# Side-chain edits in a minibinder against the toxin RelE

This site on RelE, an addiction module toxin from Bacilli, poses a problem of mixed chemistry. Exposed methionine, tryptophan, leucine and isoleucine side chains lie among acids and arginines on a mostly helical surface. A binder has to cover nonpolar groups while leaving nearby charges either paired or in water.

Target sequence: MAKVFFWKEAEKDYKKLDGMLKQWVDAAGERLRIRGSEIGKDLGNTTYSKLAGFKELKNQKLGIRLIFKPTTDNQIEIIEIVAIGKREEEKVFLTAEKRRKKHL

Starting 70-residue minibinder: QSVVEKLLKELEKILNGQINFHSKLMKVMDKLHEELKKLPPEEQEKFKKQADKQFKKFDKKFGFDDPDDQ

Structure prediction before any mutation:
């Protein structure tokens, strides 16, 4: 099972969501804890190559994406939730890239 | 009925309900993780897959299935 952490900026993203989107994010986080990063889609194959090593979970109908960074520490997966965004696909990737630079 | 099976039934009820969703979800999942650690690896994987089916159902109730088939 994985350990899941929100970056401080991602906690702020979460707090702005309405109740239904918060429920989706809650469930997405718990799904990551029990299944690990394998359920996510790699972002390294996009035109946004600066997010190599990052993954996403999305719900297209809700118009929401959750961007996360998986790492492994002593065979335990650590999943860091980096950004949560609505409707604007490209904007959330730019946000994740800015946060990546801050956390380097 | 095993403790894990009871917790998975509770998880299903939470995913179908809307009142106190966050606190109930976190509480059940914390207990589920604790109890799963006590099981043989094969049984852990079996129950993790069962939980994932419930999460997939929850995700689908918001809309149309994506071609990515999870």
């Amino acid at each position: 099972m994985a350990k899941v952490f929100f970056w401080k900026e991602a906690e702020k993203d979460y707090k702005k969501l309405d109740g239904m989107l918060k429920q989706w994010v809650d469930a997405a986080g718990e799904r990551l804890r029990i299944r690990g990063s394998e359920i996510g889609k790699d972002l390294g194959n996009t035109t946004y190559s600066k997010l190599a090593g990052f993954k996403e979970l999305k719900n297209q109908k809700l118009g929401i994406r959750l961007i996360f960074k998986p790492t492994t520490d002593n065979q335990i997966e650590i999943i860091e939730i980096v950004a949560i965004g609505k409707r604007e696909e490209e904007k959330v990737f730019l946000t994740a890239e800015k946060r990546r630079k801050k956390h380097l | 009925q095993s403790v894990v099976e009871k917790l998975l039934k509770e998880l299903e009820k939470i995913l179908n309900g809307q009142i106190n969703f966050h606190s109930k979800l976190m509480k059940v999942m914390d207990k589920l993780h604790e109890e799963l650690k006590k099981l043989p690896p094969e049984e852990q994987e079996k129950f993790k897959k069962q939980a994932d089916k419930q999460f997939k159902k929850f995700d689908k109730k918001f809309g149309f299935d994506d071609p990515d088939d999870q």

All structures and outcomes are computed rather than measured, with each mutant's effect inferred from its predicted interface.

In the starting model, binder helix 2 runs past target Gln23, Asp26, Glu30 and Arg33. Binder helix 3 lays Phe55, Phe58 and Phe62 across a surface that includes target Ala27, Trp24 and Met20. Every edit is in the binder, and each mutant is made from and compared with the running best, initially the starting design.

## Phe21 to Tyr, Asp52 to Asn, Phe62 to Ala

The predicted binding outlook for these edits is strongly negative. In the starting design, Phe21 rests on target Gln23 and Asp26, Asp52 forms a salt bridge with target Arg31, and Phe62 covers target Met20, Trp24 and Leu62. Alanine may leave that hydrophobic patch bare, but the mutant cannot be placed reliably, so the cause is uncertain. The starting design stays.

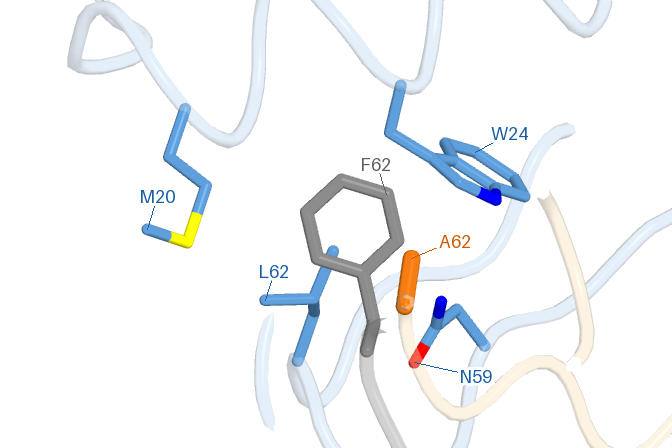
Phe62 to Ala beside target Met20, Trp24, Asn59 and Leu62, with the old side chain gray, the new one orange and the target's residues blue. These views use one predicted model apiece and draw its polar contacts as dashes; only those that persist from model to model count as bonds in the text.

## His33 to Val, Lys48 to Ile, Phe64 to Asp

In the prediction, these edits appear to boost binding. On helix 2, Val33 keeps histidine's contacts with target Met1 and Arg33 but not Ile34. On helix 3, Ile48 meets target Ile34 and Arg35, where lysine met Met1 and Ile34. Loop residue Asp64 grazes target Lys61, whereas phenylalanine had no steady partner.

Target Arg35 also switches its salt bridge from binder Glu45 to Asp52. Replacing a positive charge with a nonpolar group near this arginine plausibly helps, although no edit is isolated. All three are carried forward.

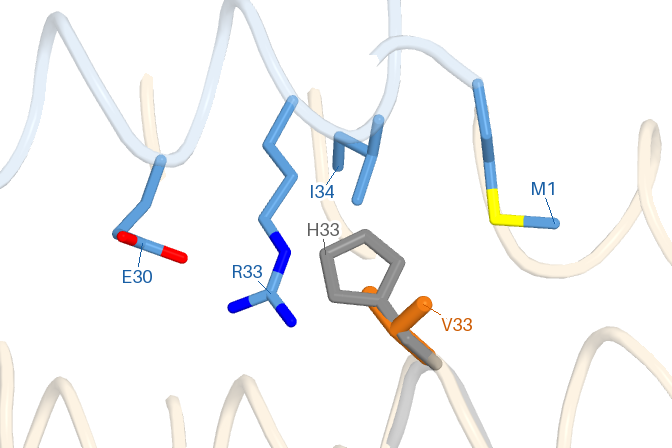
His33 to Val, with target Met1, Glu30, Arg33 and Ile34.

## Phe55 to Trp, Asp65 to Tyr, Asp68 to Thr

In this mutant, modelled binding is far weaker than in the running best. Phe55 spans target Ala27, Glu30, Arg31 and Ile34, and the larger tryptophan loses Ala27, suggesting a poorer fit. In the binder's tail, Tyr65 gives up a hydrogen bond to the backbone of target Asn59, and Thr68 leaves target Gly40. The edits are discarded.

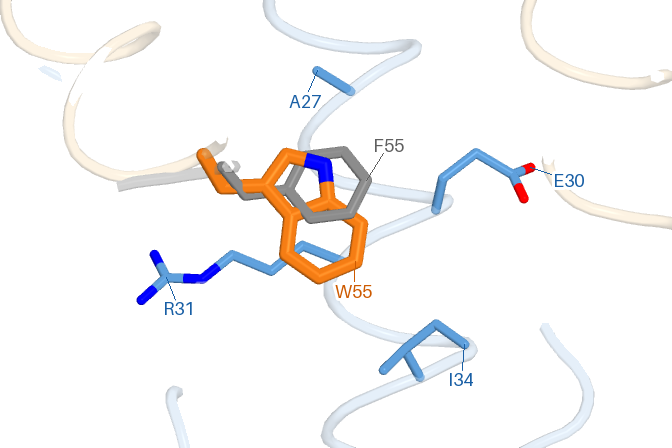
Phe55 to Trp, with target Ala27, Glu30, Arg31 and Ile34.

## Val33 to Ile, Phe58 to Val, Asp68 to Asn

The computed binding outlook for these edits is likely neutral. The longer Ile33 adds contact with target Ile34, while Val58 loses the ring's contacts with target Gln23 and Ala27, and Asn68 leaves target Gly40. Either gains offset losses or the ring at position 58 contributes little. The running best is unchanged.

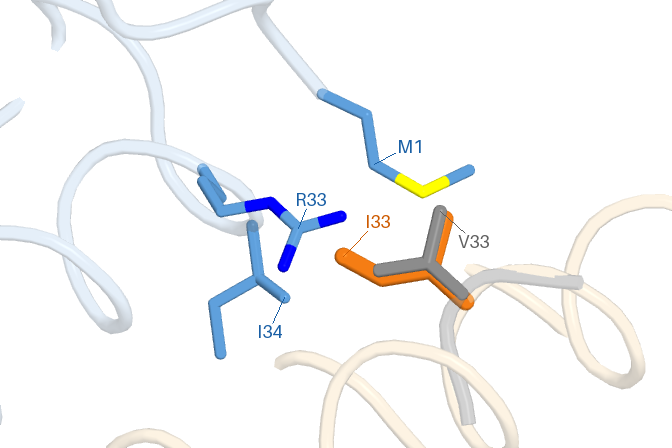
Val33 to Ile, with target Met1, Arg33 and Ile34.

## Lys56 to Tyr, Asp65 to Leu, Gln70 to Asn

As modelled, these edits appear to be neutral. Tyr56 removes a positive charge from beside target Arg31 but also loses most of lysine's packing there. Leu65 cannot make aspartate's hydrogen bond to target Asn59, and Asn70 sheds only faint contacts. These tail interactions seem dispensable, and none of the edits is kept.

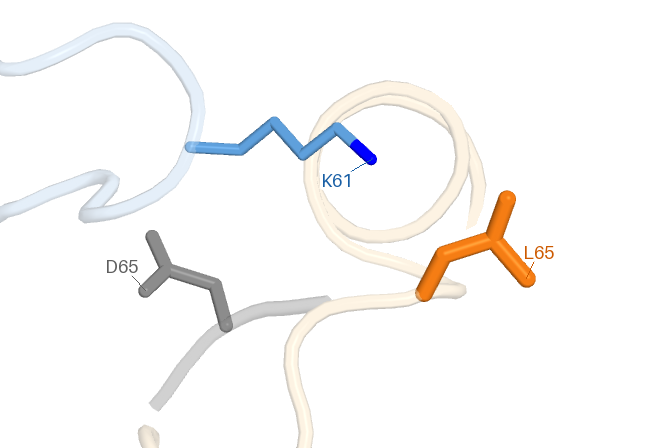
Asp65 to Leu, with target Lys61.

## Asp52 to Ser, Asp59 to Tyr, Asp65 to Ala, Asp69 to Glu

This mutant is predicted to bind about as strongly as the running best. Ser52 loses salt bridges to target Arg31 and Arg35, Glu69 loses one to target Arg31, and positions 59 and 65 release target Asn59. Tyr59 instead lies against target Trp24, Ala27 and Arg31 and hydrogen-bonds to the target backbone at Trp24 and Ala28. The added packing may compensate for the lost charge pairs. The mutant is set aside.

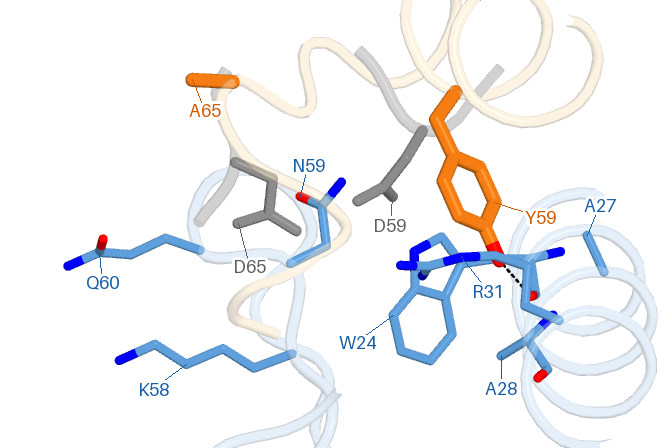
Asp59 to Tyr and Asp65 to Ala, with target Trp24, Ala27, Ala28, Arg31 and Asn59.

## Met26 to Glu, Met29 to Leu, Phe58 to Trp, Asp69 to Glu

Here the predicted binding outlook is strongly negative. In the running best, both methionines lie against target Glu30, and Met26 also meets target Asp26, so Glu26 would probably be repelled. Trp58 might also crowd target Gln23 and Ala27. No dependable complex emerges to test either idea, and the edits are dropped.

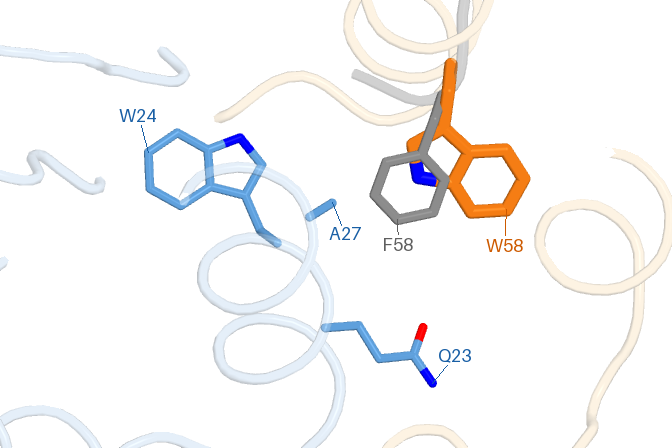
Phe58 to Trp, with target Gln23, Trp24 and Ala27.

## Phe21 to Tyr, Met29 to Phe, Asp65 to Asn

In the calculation, these edits appear to compromise binding severely. The original residues contact target Gln23, Glu30 and Asn59, respectively, but the mutant's placement is too uncertain to assign new contacts. Since position 65 has already tolerated leucine and alanine, suspicion falls on helix 2, with its added hydroxyl at 21 and a rigid ring replacing flexible Met29. The running best stands.

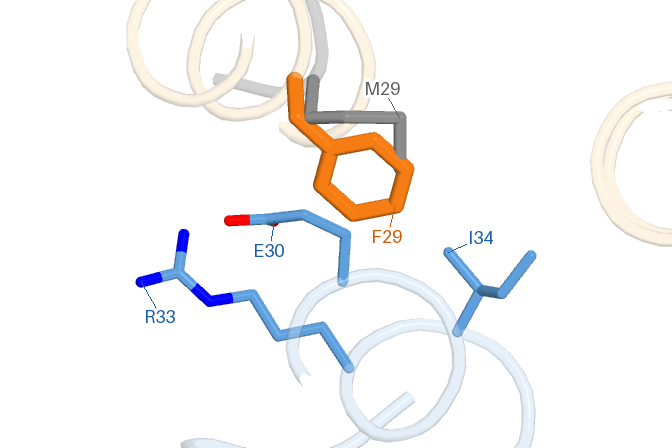
Met29 to Phe, with target Glu30, Arg33 and Ile34.

## Met26 to Tyr, Asp30 to Trp, Phe55 to Asp, Gln70 to Asp

This mutant's predicted hold on the target is far weaker than that of the running best. No reliable binding geometry is found. Trp30 cannot keep the salt bridge to target Arg33, Tyr26 adds bulk beside target Asp26, and Asp55 replaces a well-packed ring with an acid near target Glu30. Any of these seems likelier to matter than the lightly engaged position 70. None is retained.

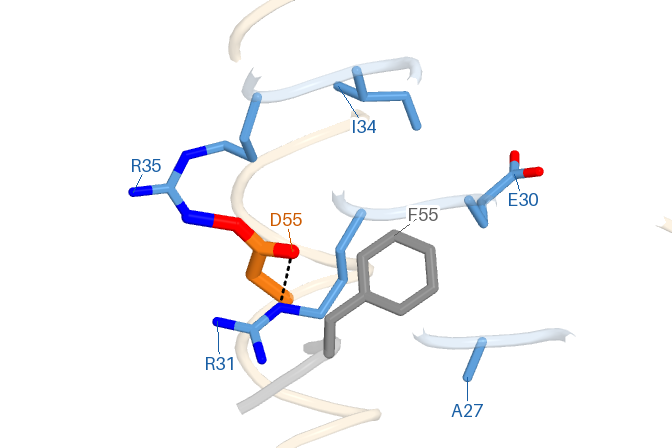
Phe55 to Asp, with target Ala27, Glu30, Arg31, Ile34 and Arg35.

## Val33 to Ala, Phe62 to Tyr, Asp68 to Gln

The modelled binding outlook for this set is likely neutral. Ala33 only brushes target Met1 and Arg33, while binder Lys37 gains contact with that methionine. Tyr62 keeps target Met20 and Leu62 but loses Trp24, and Gln68 leaves target Gly40. Partial coverage of the hydrophobic patch apparently suffices. The edits are not carried forward.

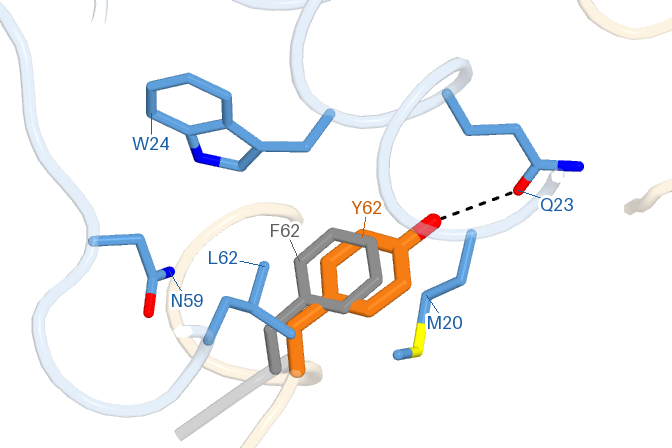
Phe62 to Tyr, with target Met20, Gln23, Trp24, Asn59 and Leu62.

## Gln44 to Arg, Lys56 to Arg, Phe58 to Tyr

According to the prediction, these helix 3 edits appear to strengthen binding. Tyr58 keeps target Ala27 and trades target Gln23 for Trp24, possibly a better partner for an aromatic ring. However, Arg44 only skims target Met1, as glutamine did, Arg56 sits near the like charges of target Arg31 and Arg35, and binder Val33 loosens its packing. The contacts do not clearly explain the gain. This mutant becomes the running best.

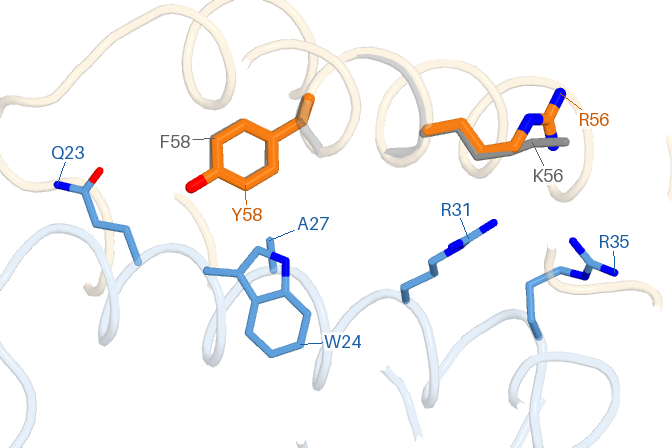
Phe58 to Tyr and Lys56 to Arg, with target Gln23, Trp24, Ala27, Arg31 and Arg35.

## Phe21 to His, Ala51 to Gly, Gln70 to Asp

In this mutant, computed binding is much weaker than in the running best. The binder shifts on the target, and the more polar His21 loses contact with target Gln23. Gly51 grazes target Ile34 as alanine did, but its flexibility may destabilize helix 3. Asp70 exchanges packing on target Lys41 for a salt bridge with target Arg35, without rescuing the mutant. The edits are discarded.

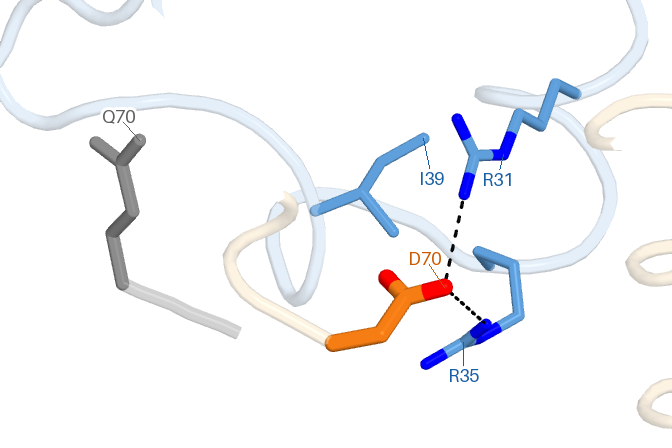
Gln70 to Asp, with target Arg31, Arg35 and Ile39.

## Lys37 to Ile, Ile48 to Val, Tyr58 to Phe

The expected effect of these edits on binding is roughly neutral. Ile37, like lysine, hardly reaches target Met1, and Val48 preserves the nonpolar contact with target Ile34. Phe58 returns from target Trp24 to Gln23, which cautions against crediting tyrosine alone for the earlier gain. The running best stays.

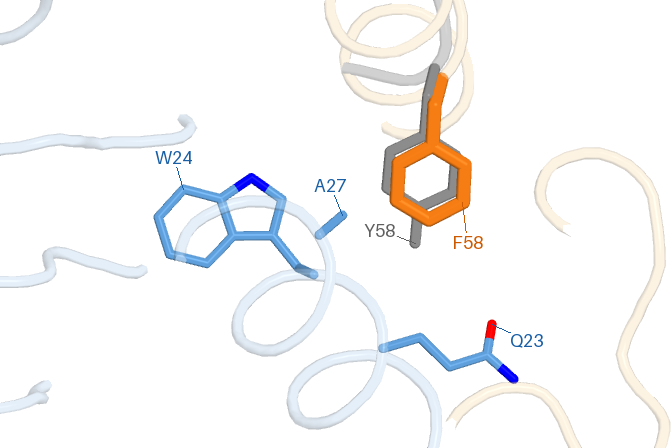
Tyr58 to Phe, with target Gln23, Trp24 and Ala27.

## His22 to Tyr, Asp30 to Tyr, Phe55 to Glu

As computed, these edits appear to impair binding greatly. They remove the histidine that hydrogen-bonds to target Asp26, the acid that pairs with target Arg33, and the ring that reaches from target Ala27 to Ile34. Glu55 may also repel target Glu30. The mutant yields no trustworthy complex, the three effects cannot be separated, and none of the edits is kept.

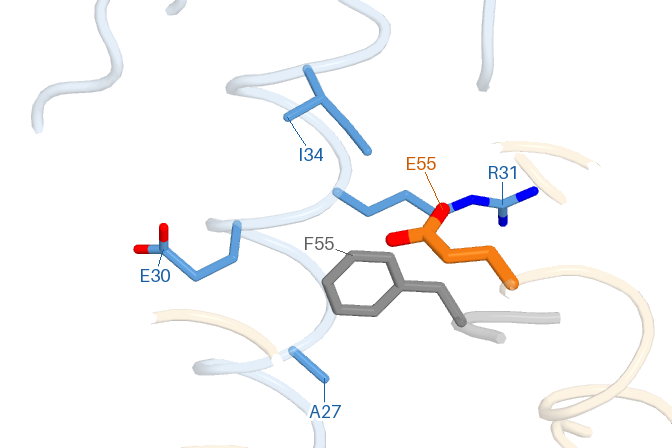
Phe55 to Glu, with target Ala27, Glu30, Arg31 and Ile34.

## Phe21 to Tyr, Ile48 to Met, Phe62 to Leu

This mutant is predicted to bind far more weakly than the running best. Tyr21 gains a hydrogen bond to the backbone of target Gln23 and contact with target Asp26, and Met48 adds target Met1. Meanwhile, binder Leu62 loses target Met20, binder Phe55 loses target Ile34, and binder Tyr58 loses target Trp24.

Tyr21 recurs in poor mutants, so its new bond may come at the expense of helix 3 packing, although that edit is never tested alone. The mutant is dropped.

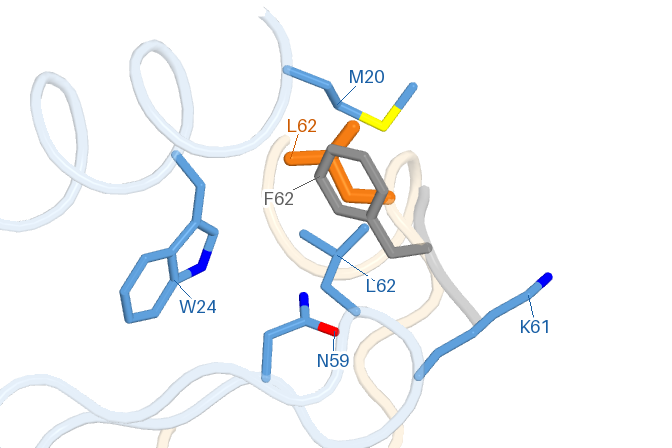
Phe62 to Leu, with target Met20, Trp24, Asn59, Lys61 and Leu62.

## Asp52 to Phe, Phe62 to Trp, Asp64 to Phe, Asp68 to Ser

The computed binding outlook for this combination is strongly negative. Phe52 forfeits the salt bridges to target Arg31 and Arg35. Trp62 moves from the hydrophobic patch toward target Gln23, Phe64 settles on target Trp24, Ala27, Ala28 and Arg31, and Ser68 reaches target Gly40 and Lys41. Binder His22, Met26 and Phe55 each lose packing, suggesting that the new contacts disturb more useful ones. The running best is unchanged.

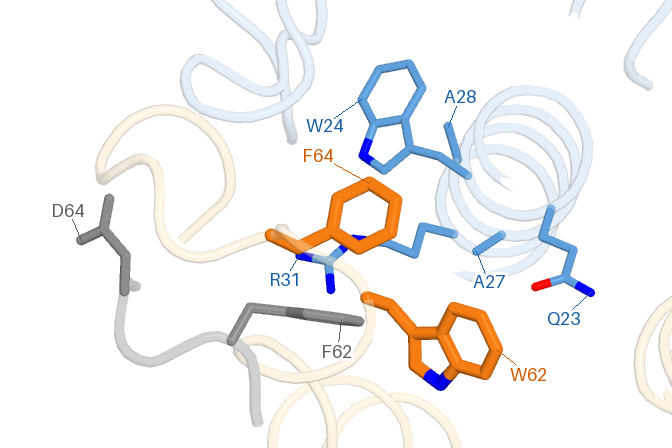
Phe62 to Trp and Asp64 to Phe, with target Gln23, Trp24, Ala27, Ala28 and Arg31.

## Phe62 to Trp, Asp64 to Glu, Gln70 to Ala

In the model, these edits appear to be neutral. This time Trp62 stays on target Met20 and Leu62, exchanging target Trp24 for Lys61. Glu64 loses a faint contact with target Asn59, and Ala70 leaves target Lys41. Tryptophan thus seems acceptable at 62, implicating its companion edits in the previous mutant. Nothing is carried forward.

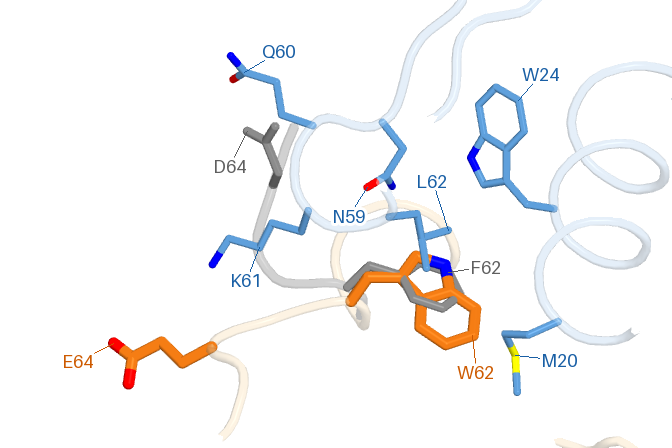
Phe62 to Trp and Asp64 to Glu, with target Met20, Trp24, Asn59, Lys61 and Leu62.

## Val33 to Ile, Arg56 to Gln, Tyr58 to Ala, Asp64 to Lys

In this mutant, predicted binding is about as strong as in the running best. Ile33 sits more closely against target Met1, Arg33 and Ile34, and Gln56 removes a like charge near target Arg31 and Arg35. Ala58 loses target Trp24 and Ala27, while Lys64 remains peripheral. A ring at 58 again seems expendable, at least alongside Ile33. The mutant is set aside.

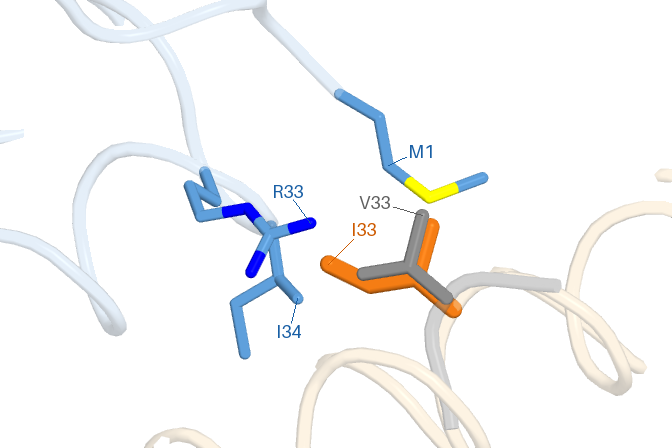
Val33 to Ile, with target Met1, Arg33 and Ile34.

## Gln1 to Asn, Asp59 to Asn, Phe62 to Leu, Asp65 to Gln

The predicted binding outlook for these edits is likely positive. Binder Asn59 loses aspartate's hydrogen bonds to target Trp24 and Asn59, and binder Leu62 keeps target Trp24 and Leu62 but not Met20. Binder Tyr58 also leaves target Trp24, while positions 1 and 65 have no steady partner before or after.

These contacts do not account for the improvement, though removing two acids might lower the cost of shedding water. Leucine at 62 is evidently tolerable here, where binder Phe21 and Ile48 are intact. All four edits are kept.

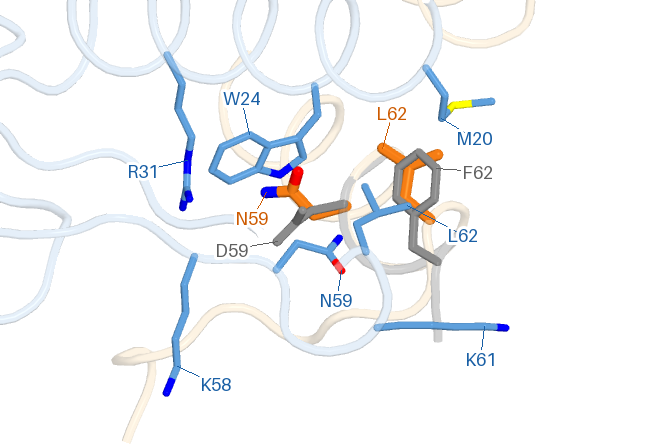
Phe62 to Leu and Asp59 to Asn, with target Met20, Trp24, Arg31, Asn59 and Leu62.

## The resulting design and the site's preferences

That mutant is the overall best and is predicted to bind far better than the start, with a confidently modelled interface. It carries Gln1 to Asn, His33 to Val, Gln44 to Arg, Lys48 to Ile, Lys56 to Arg, Phe58 to Tyr, Asp59 to Asn, Phe62 to Leu, Phe64 to Asp and Asp65 to Gln.

Final sequence: NSVVEKLLKELEKILNGQINFHSKLMKVMDKLVEELKKLPPEEREKFIKQADKQFRKYNKKLGDQDPDDQ

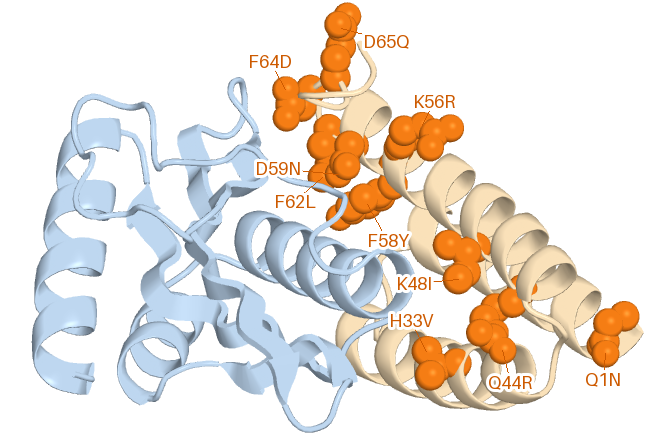
The final complex, with the target pale blue, the binder pale orange and side chains that differ from the start as orange spheres.

The predictions favor keeping the center of the interface intact. On helix 3, this means Phe55 across target Ala27, Glu30, Arg31 and Ile34. On helix 2, it means Phe21 on target Gln23, His22 hydrogen-bonded to target Asp26, flexible Met26 and Met29 along target Glu30, and Asp30 paired with target Arg33. Every mutant altering one of these fares far worse, though always with other edits present. Binder Leu25 and Leu36 also pack against the target but are untested.

Around this center, the predictions favor a branched nonpolar residue at binder position 48, against target Ile34, and leucine or an aromatic residue at 62, on the hydrophobic patch. Binder Asp52 complements target Arg31 and Arg35, although serine is tolerated in one combination. Binder positions 33, 56, 58 and 59 and the tail accept varied side chains.

The predictions weigh against combinations that put an acid or a larger ring at binder position 55, a more polar ring at 21, an acid at 26 or alanine at 62, and against gaining new contacts at the expense of the central packing.